Antibody Fv design against a Microvirga DUF2171 domain-containing protein

Target, the DUF2171 domain-containing protein from Microvirga: MINLDKIHKGMDVVTSDDHRLGTVREVMEHVLFLNDVEAVSEFNKTSVPMIWIIGIDDAVRLAKSREQVEKEWHAGPRSGL

Starting Fv, numbered sequentially along each chain: VH: EVKLVESGGGLVKPGGSLKLSCAASGFNLENSLLSWVRQTADKRLEWVASIAVFDKTTYSGSVKGRFTISRDIARNILYLQMSSLRSEDTAMYYCARTDVLDPDTEHWGQGTLVTVSS VL: DVVVTQTPLSLPVSLGDQASISCRSSEVHVDLDGDILLEWYLQKPGQSPKLLIYKLSNRAPGVPDRFSGSGSGTDFTLKISRVEAEDLGVYYCFDAFPSSKKFGGGTKLEIK

Computed backbone of the complex, before any changes:
Amino acid sequence: MINLDKIHKGMDVVTSDDHRLGTVREVMEHVLFLNDVEAVSEFNKTSVPMIWIIGIDDAVRLAKSREQVEKEWHAGPRSGL
Amino acid sequence: EVKLVESGGGLVKPGGSLKLSCAASGFNLENSLLSWVRQTADKRLEWVASIAVFDKTTYSGSVKGRFTISRDIARNILYLQMSSLRSEDTAMYYCARTDVLDPDTEHWGQGTLVTVSS
Amino acid sequence: DVVVTQTPLSLPVSLGDQASISCRSSEVHVDLDGDILLEWYLQKPGQSPKLLIYKLSNRAPGVPDRFSGSGSGTDFTLKISRVEAEDLGVYYCFDAFPSSKKFGGGTKLEIK
């Protein structure tokens, strides 16, 4: 069970293949904003969807590989209602 | 085809309780930002509450502490438990859904009417 | 508390006219990607509200290109280039920023 209260600013955000994407900057509803992003995306975005989180320990761990993040996160989610 | 159908509205006295349901089909609740929005007789809209991924909930200040949003993923139903009802809670209550991975669409139900009156 | 104000309250038009609706927020809200999370909704008579525009200027699927959203800072505008009968109803702006979640008061688009 994912406990969002374990997410803290400055934690590493890591892909399923152990690449560091950046650090947690801010959690906003269903989007995780990042700092210090390494060439994660050609889309000029510094966020990932929170539904990709699969684990939270010493880092926030994503279910997607680095390649999947680059290919699949191109539009960014709307905040919405 | 995405559908949302609200039910459970009715007449209730001030201080009473009522539980609204929103039956969903055509999508998984897990991948959803789900919200209740209400519309009063003067046509004003007010966001009430939302439940997002991993059951993260948020509430407007006007209902915090009195209303509880929840969902049953297995049954594909969103709920709004309303307690300590006031006359200003009288409204048409809509449920709405956004896909957290494909957010350029949004679906609303038809609404269910709640009347809080002596 | 964030206040979102729409003008006008009523906008009578003839079919084929251009229509312009203003929305003003008491606070500037820009997310970390630089997006303004302002939305526009249309509620036709007897129906629930429907999303027209999200993130200031993006049309929802199926929304005709005669609808356009724009703005900056705290001032936002919805324009309809050639009003059709299906466009009649009440328009709402909505500040979707998490600390706001406020609708404007609505603008009724109606025939003269």

All structures and binding changes described here were predicted by a computational model, not measured.

Variant 1. Following the light-chain edits L to F at position 37 and A to G at position 96, the Fv was predicted to bind about as strongly as before. Light-chain F37 lay against target P77, R78 and S79, where leucine had only grazed the target, but light-chain G96 lost alanine's backbone hydrogen bond to target S79. Gain and loss may have cancelled, and the starting design was kept.

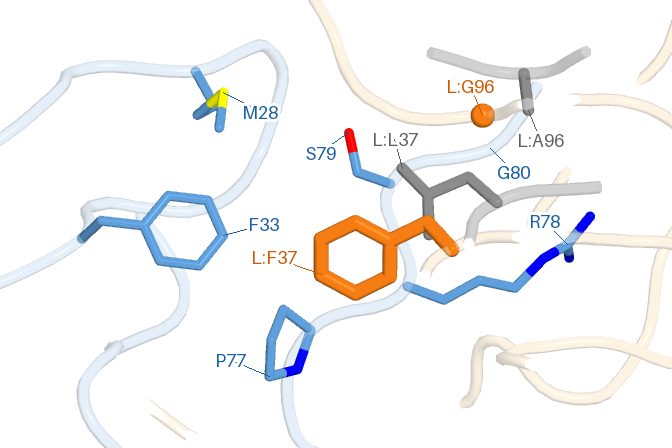
Light-chain L to F at position 37 and A to G at position 96 near target P77, R78, S79 and G80, with old side chains gray, new ones orange and target residues blue. In every panel, a dashed line is a polar contact in that particular model; the text follows the consensus of the predictions, so the two can differ.

Variant 2. The sequence containing heavy-chain F to L at position 54, with light-chain D to E at position 33 and L to M at position 37, was predicted to bind far more loosely. Heavy-chain F54 had covered a hydrophobic patch of target I2, L4, M50, I51 and I53, and light-chain D33 had hydrogen-bonded to target T46. Leucine may have been too small for the patch, but no reliable pose emerged to show this. The edits were dropped.

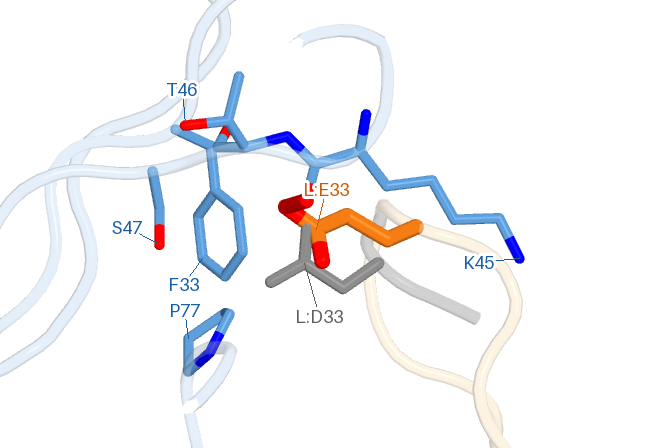
Light-chain D to E at position 33, near target F33, T46 and S47.

Variant 3. The binder bearing heavy-chain L to I at position 29, with light-chain L to P at position 32 and A to G at position 96, outperformed the starting design in predicted binding. Light-chain P32 kept leucine's contacts with target R25, E26 and F33, light-chain G96 again lost the bond to target S79, and heavy-chain position 29 had no steady contact before or after. The contacts did not explain the gain, although proline may have stiffened its loop. This became the best design so far.

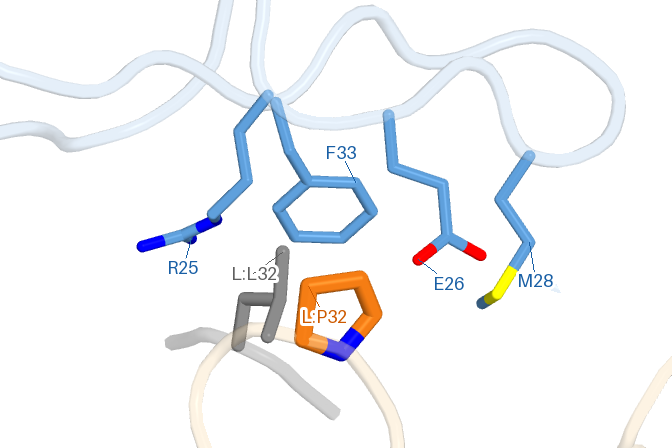
Light-chain L to P at position 32, near target R25, E26 and F33.

Variant 4. Once heavy-chain F to I at position 54, heavy-chain T to S at position 98 and light-chain G to L at position 96 were made, the predicted interaction was severely undermined. The complex could not be modelled with confidence. Besides removing the aromatic ring from the hydrophobic patch, the edits may have disturbed the target's C-terminal tail, whose R78 and L81 had hydrogen-bonded to heavy-chain T98. None was kept.

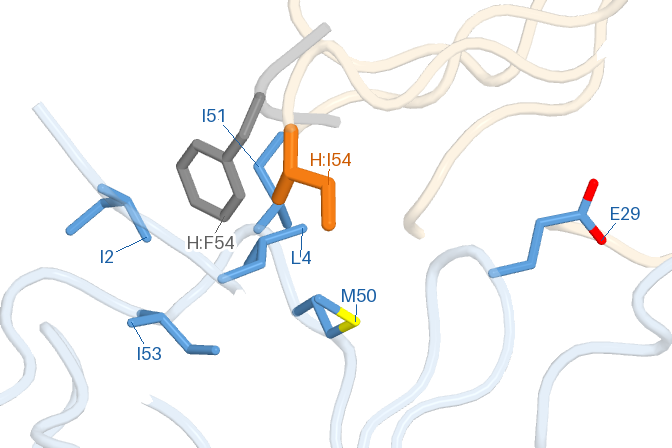
Heavy-chain F to I at position 54, laid onto the earlier design's pose near target I2, L4, M50 and I53.

Variant 5. Following heavy-chain K to Y at position 56, heavy-chain V to I at position 100 and light-chain P to E at position 32, the Fv was predicted to bind far more weakly and was discarded. Light-chain E32 formed a salt bridge with target R25, but left target F33 and sat near the like charge of target E26. Heavy-chain Y56 gained target E29, while heavy-chain I100 lost target I51. Repulsion and lost packing plausibly outweighed the gains.

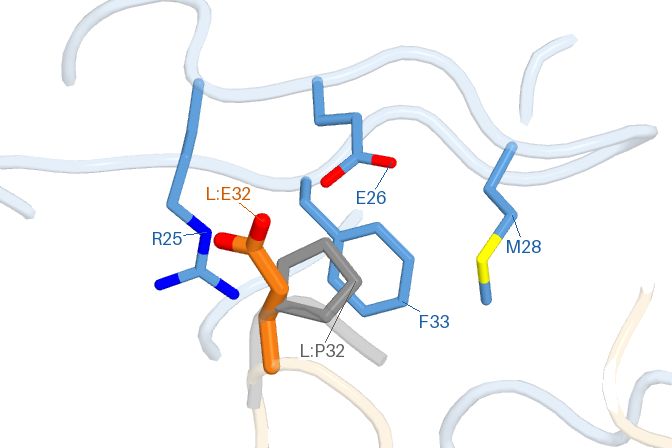
Light-chain P to E at position 32, near target R25, E26 and F33.

Variant 6. The sequence containing heavy-chain L to F at position 33, with light-chain L to Y at position 37 and F to I at position 94, bound more loosely in the model and was set aside. The new rings reached target G80 and S79, respectively. However, light-chain I94 only brushed target L81, whereas phenylalanine had pressed against both it and target G80. A poorer hydrophobic fit around that terminal leucine may have been the cost.

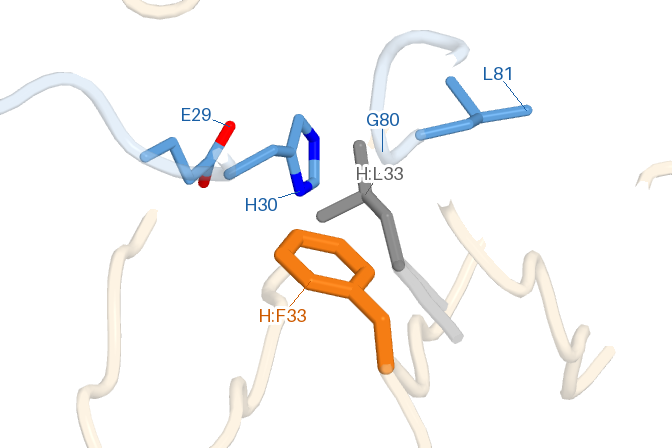
Heavy-chain L to F at position 33, near target E29, H30, G80 and L81.

Variant 7. The binder bearing heavy-chain L to T at position 33 and F to W at position 54, with light-chain E to G at position 39, was predicted to fall far short of the best design so far. Heavy-chain T33 hydrogen-bonded to target H30 but lost target E29 and L81. Heavy-chain W54, though larger, lost target M50 and I53, suggesting a poor match in shape. Target R78 also lost its salt bridges to light-chain E39 and heavy-chain E106. Nothing was carried forward.

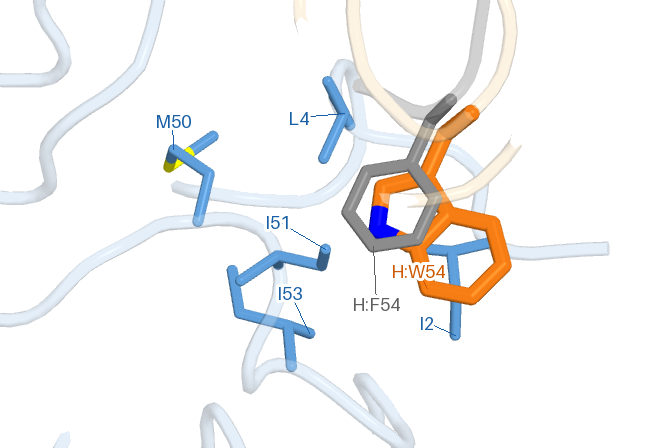
Heavy-chain F to W at position 54, near target I2, L4, M50 and I53.

Variant 8. Once the heavy-chain edits L to N at position 33, S to R at position 50 and K to E at position 56 were made, the computed interaction was greatly weakened. Heavy-chain R50 gained a salt bridge to target E29, and heavy-chain E56 stayed against target L4. Polar heavy-chain N33, however, lost leucine's contacts with target E29, H30 and L81, which the new charge pair apparently could not replace. The variant was dropped.

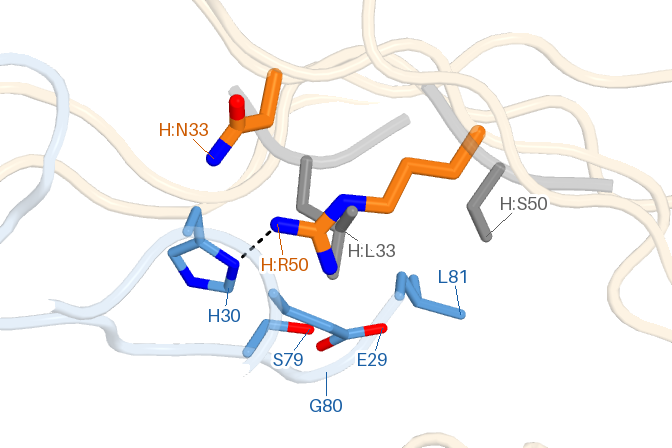
Heavy-chain S to R at position 50 and L to N at position 33, near target E29, H30 and L81.

Variant 9. Following the light-chain edits P to A at position 32, D to Y at position 33 and F to K at position 94, predicted binding was far weaker. Light-chain A32 lost target R25 and E26. Light-chain Y33 spread across more surface and hydrogen-bonded to target S47, but gave up aspartate's salt bridge to target R25 and hydrogen bond to target T46. Light-chain K94 put a positive charge beside target R78 and nonpolar L81, probably an unfavorable setting. The edits were discarded.

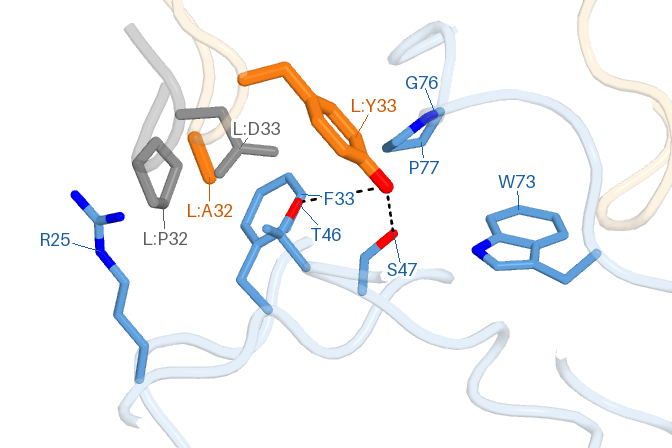
Light-chain D to Y at position 33 and P to A at position 32, near target R25, F33, T46 and S47.

Variant 10. The sequence containing heavy-chain N to F at position 31, with light-chain Y to W at position 54 and P to A at position 98, was expected to bind more loosely and was not kept. Heavy-chain F31 settled against target I51, and light-chain W54 stayed on target R78. Light-chain A98 only skimmed target M28, where proline had fitted closely, and light-chain D31 lost that methionine too. Uncovering its hydrophobic side chain may have explained the decline.

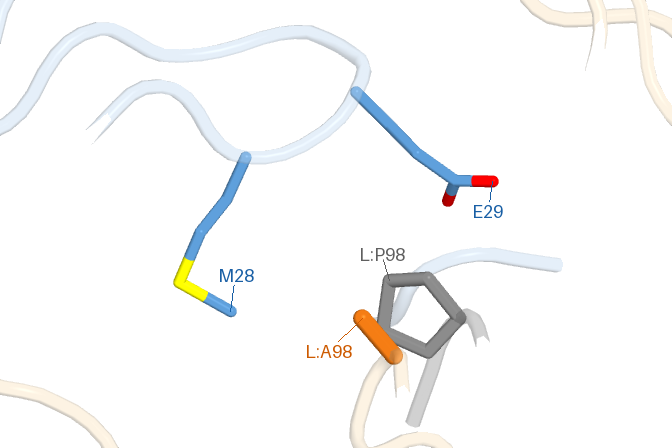
Light-chain P to A at position 98, near target M28 and E29.

Variant 11. The binder bearing heavy-chain F to D at position 54 and R to Y at position 97, with light-chain D to S at position 31, greatly underperformed the best design so far in the prediction and was dropped. No dependable pose was available to explain why. Charged aspartate seemed ill suited to the hydrophobic patch, but light-chain D31 had touched target M28, and heavy-chain R97, without steady target contact, might have supported its loop.

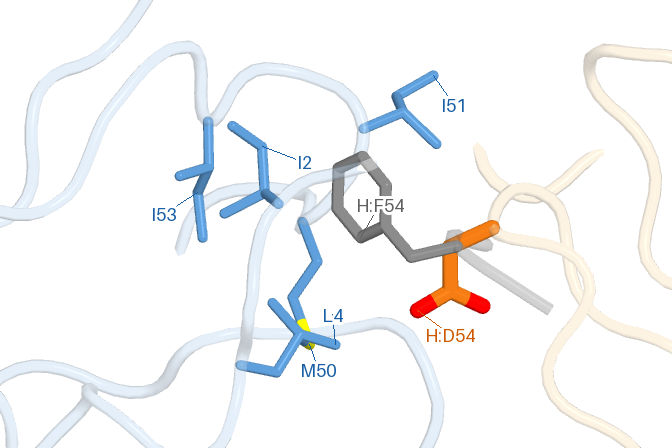
Heavy-chain F to D at position 54, near target I2, L4, M50 and I53.

Variant 12. Once heavy-chain F to S at position 54, heavy-chain D to H at position 102 and light-chain K to S at position 55 were made, the modelled interaction was sharply undermined. The pose shifted, and small, polar heavy-chain S54 kept target I2 and L4 but lost M50 and I53. Light-chain S55 moved closer to target G76 and P77, and heavy-chain H102 grazed target K64, apparently too little compensation. The variant was set aside.

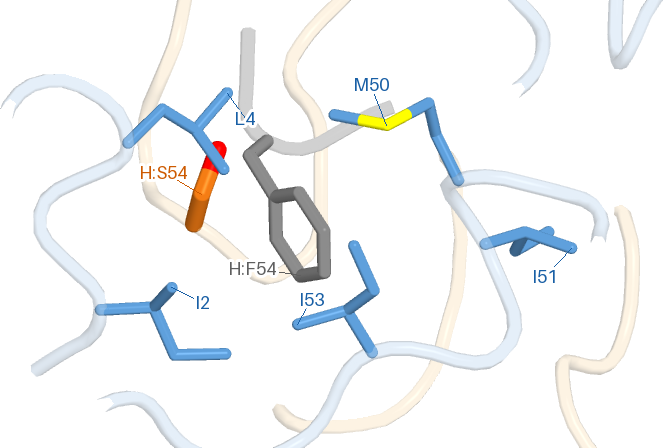
Heavy-chain F to S at position 54, near target I2, L4, M50 and I53.

Variant 13. Following heavy-chain K to Q at position 56, with light-chain D to E at position 33 and K to R at position 101, the Fv was predicted to bind more strongly. Heavy-chain Q56 kept target L4 and added a hydrogen bond to the backbone of target E29. The longer light-chain E33 lost the salt bridge to target R25 but hydrogen-bonded to target S47 as well as T46. Light-chain R101 preserved lysine's bonds to target E29 and G80. The new hydrogen bonds may have outweighed the losses, which included heavy-chain bonds to target R78. This became the best design so far.

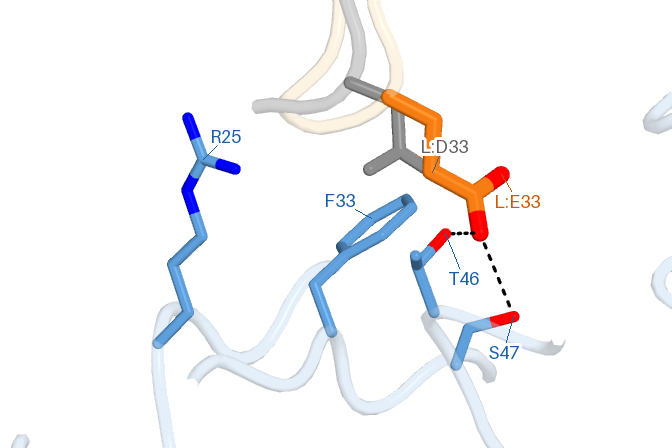
Light-chain D to E at position 33, near target R25, F33, T46 and S47.

Variant 14. The sequence containing heavy-chain V to P at position 100, with light-chain G to A at position 96 and R to K at position 101, was predicted to bind more loosely. Light-chain A96 regained packing against target G80, and light-chain K101 made the same bonds as arginine. Heavy-chain P100 lost target I51, while heavy-chain A52 and Q56 no longer rested against target E29. These losses may have mattered, but no single edit could be blamed, and none was kept.

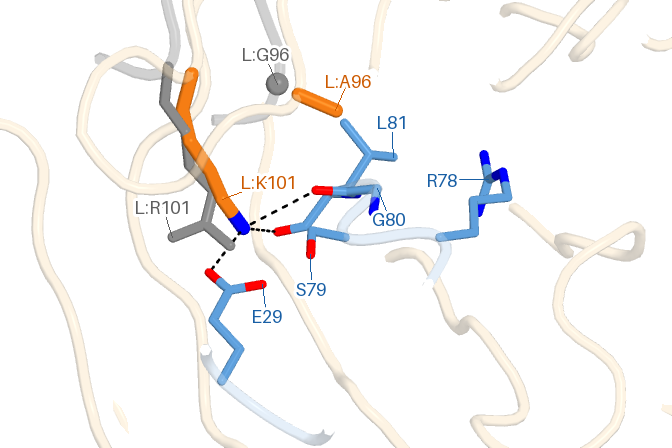
Light-chain R to K at position 101 and G to A at position 96, near target E29, S79, G80 and L81.

Variant 15. The binder bearing heavy-chain L to D at position 101 and light-chain L to F at position 37 was predicted to outperform the best design so far, and replaced it. Light-chain F37 lay against target M28, a good partner for an aromatic ring, which leucine had only brushed. Heavy-chain D101 gave up target P49, I51 and W52 and scarcely reached target H74. Meanwhile heavy-chain E30 and N31 took up target I51, and the backbone of heavy-chain S32 hydrogen-bonded to target H30, so the gain may have come partly from the loops resettling.

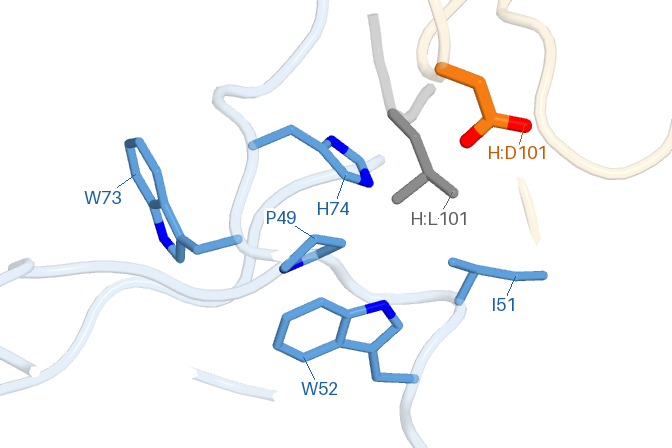
Heavy-chain L to D at position 101, near target P49, I51, W52 and H74.

Variant 16. Once the heavy-chain edits V to K at position 53, F to M at position 54 and D to H at position 104 were made, the predicted interaction was badly undermined. The model found no convincing pose. Heavy-chain V53 had rested against target H30 and I51, whereas heavy-chain D104 had hardly met the target. Adding charge beside the hydrophobic patch while removing its aromatic partner was a plausible cause. The edits were dropped.

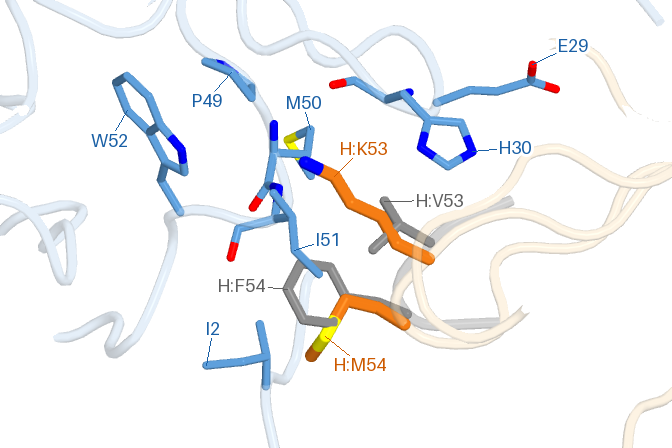
Heavy-chain F to M at position 54 and V to K at position 53, laid onto the earlier design's pose near target I2, H30, M50 and I51.

The best design overall was variant 15, which also carried the edits of variants 3 and 13 and was predicted to bind far better than the start: VH: EVKLVESGGGLVKPGGSLKLSCAASGFNIENSLLSWVRQTADKRLEWVASIAVFDQTTYSGSVKGRFTISRDIARNILYLQMSSLRSEDTAMYYCARTDVDDPDTEHWGQGTLVTVSS VL: DVVVTQTPLSLPVSLGDQASISCRSSEVHVDPEGDIFLEWYLQKPGQSPKLLIYKLSNRAPGVPDRFSGSGSGTDFTLKISRVEAEDLGVYYCFDGFPSSRKFGGGTKLEIK

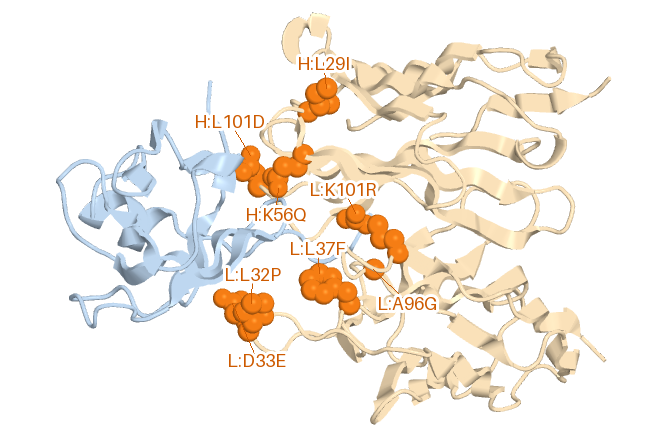
The whole final complex, with the target pale blue, the binder pale orange and side chains that differ from the start as orange spheres.

The predictions favored hydrophobic cover at two sites. The patch of target I2, L4, M50, I51 and I53 was served by heavy-chain F54, with V53 alongside. Every variant replacing that phenylalanine, whether with an aliphatic, polar, charged or larger aromatic residue, fared far worse, although each carried other edits. Target L81 sat among heavy-chain L33, V37 and W108 and light-chain Y41 and F94, and variants replacing that heavy-chain leucine or light-chain phenylalanine also lost ground.

Around these sites, the predictions favored light-chain P32 against target R25 and F33, light-chain F37 and P98 against target M28, and a small residue at light-chain position 96. The favored polar partners were light-chain E33 for target T46 and S47, heavy-chain Q56 for the backbone of target E29, and a positive side chain at light-chain position 101 for that glutamate's charge. Heavy-chain position 101 did not need to be hydrophobic. These preferences came from combined edits, and light-chain E33 and F37 each also appeared in a variant that did not improve. The changes to avoid appeared to be like charges near target E26 or R78, and new salt bridges gained at the expense of hydrophobic packing.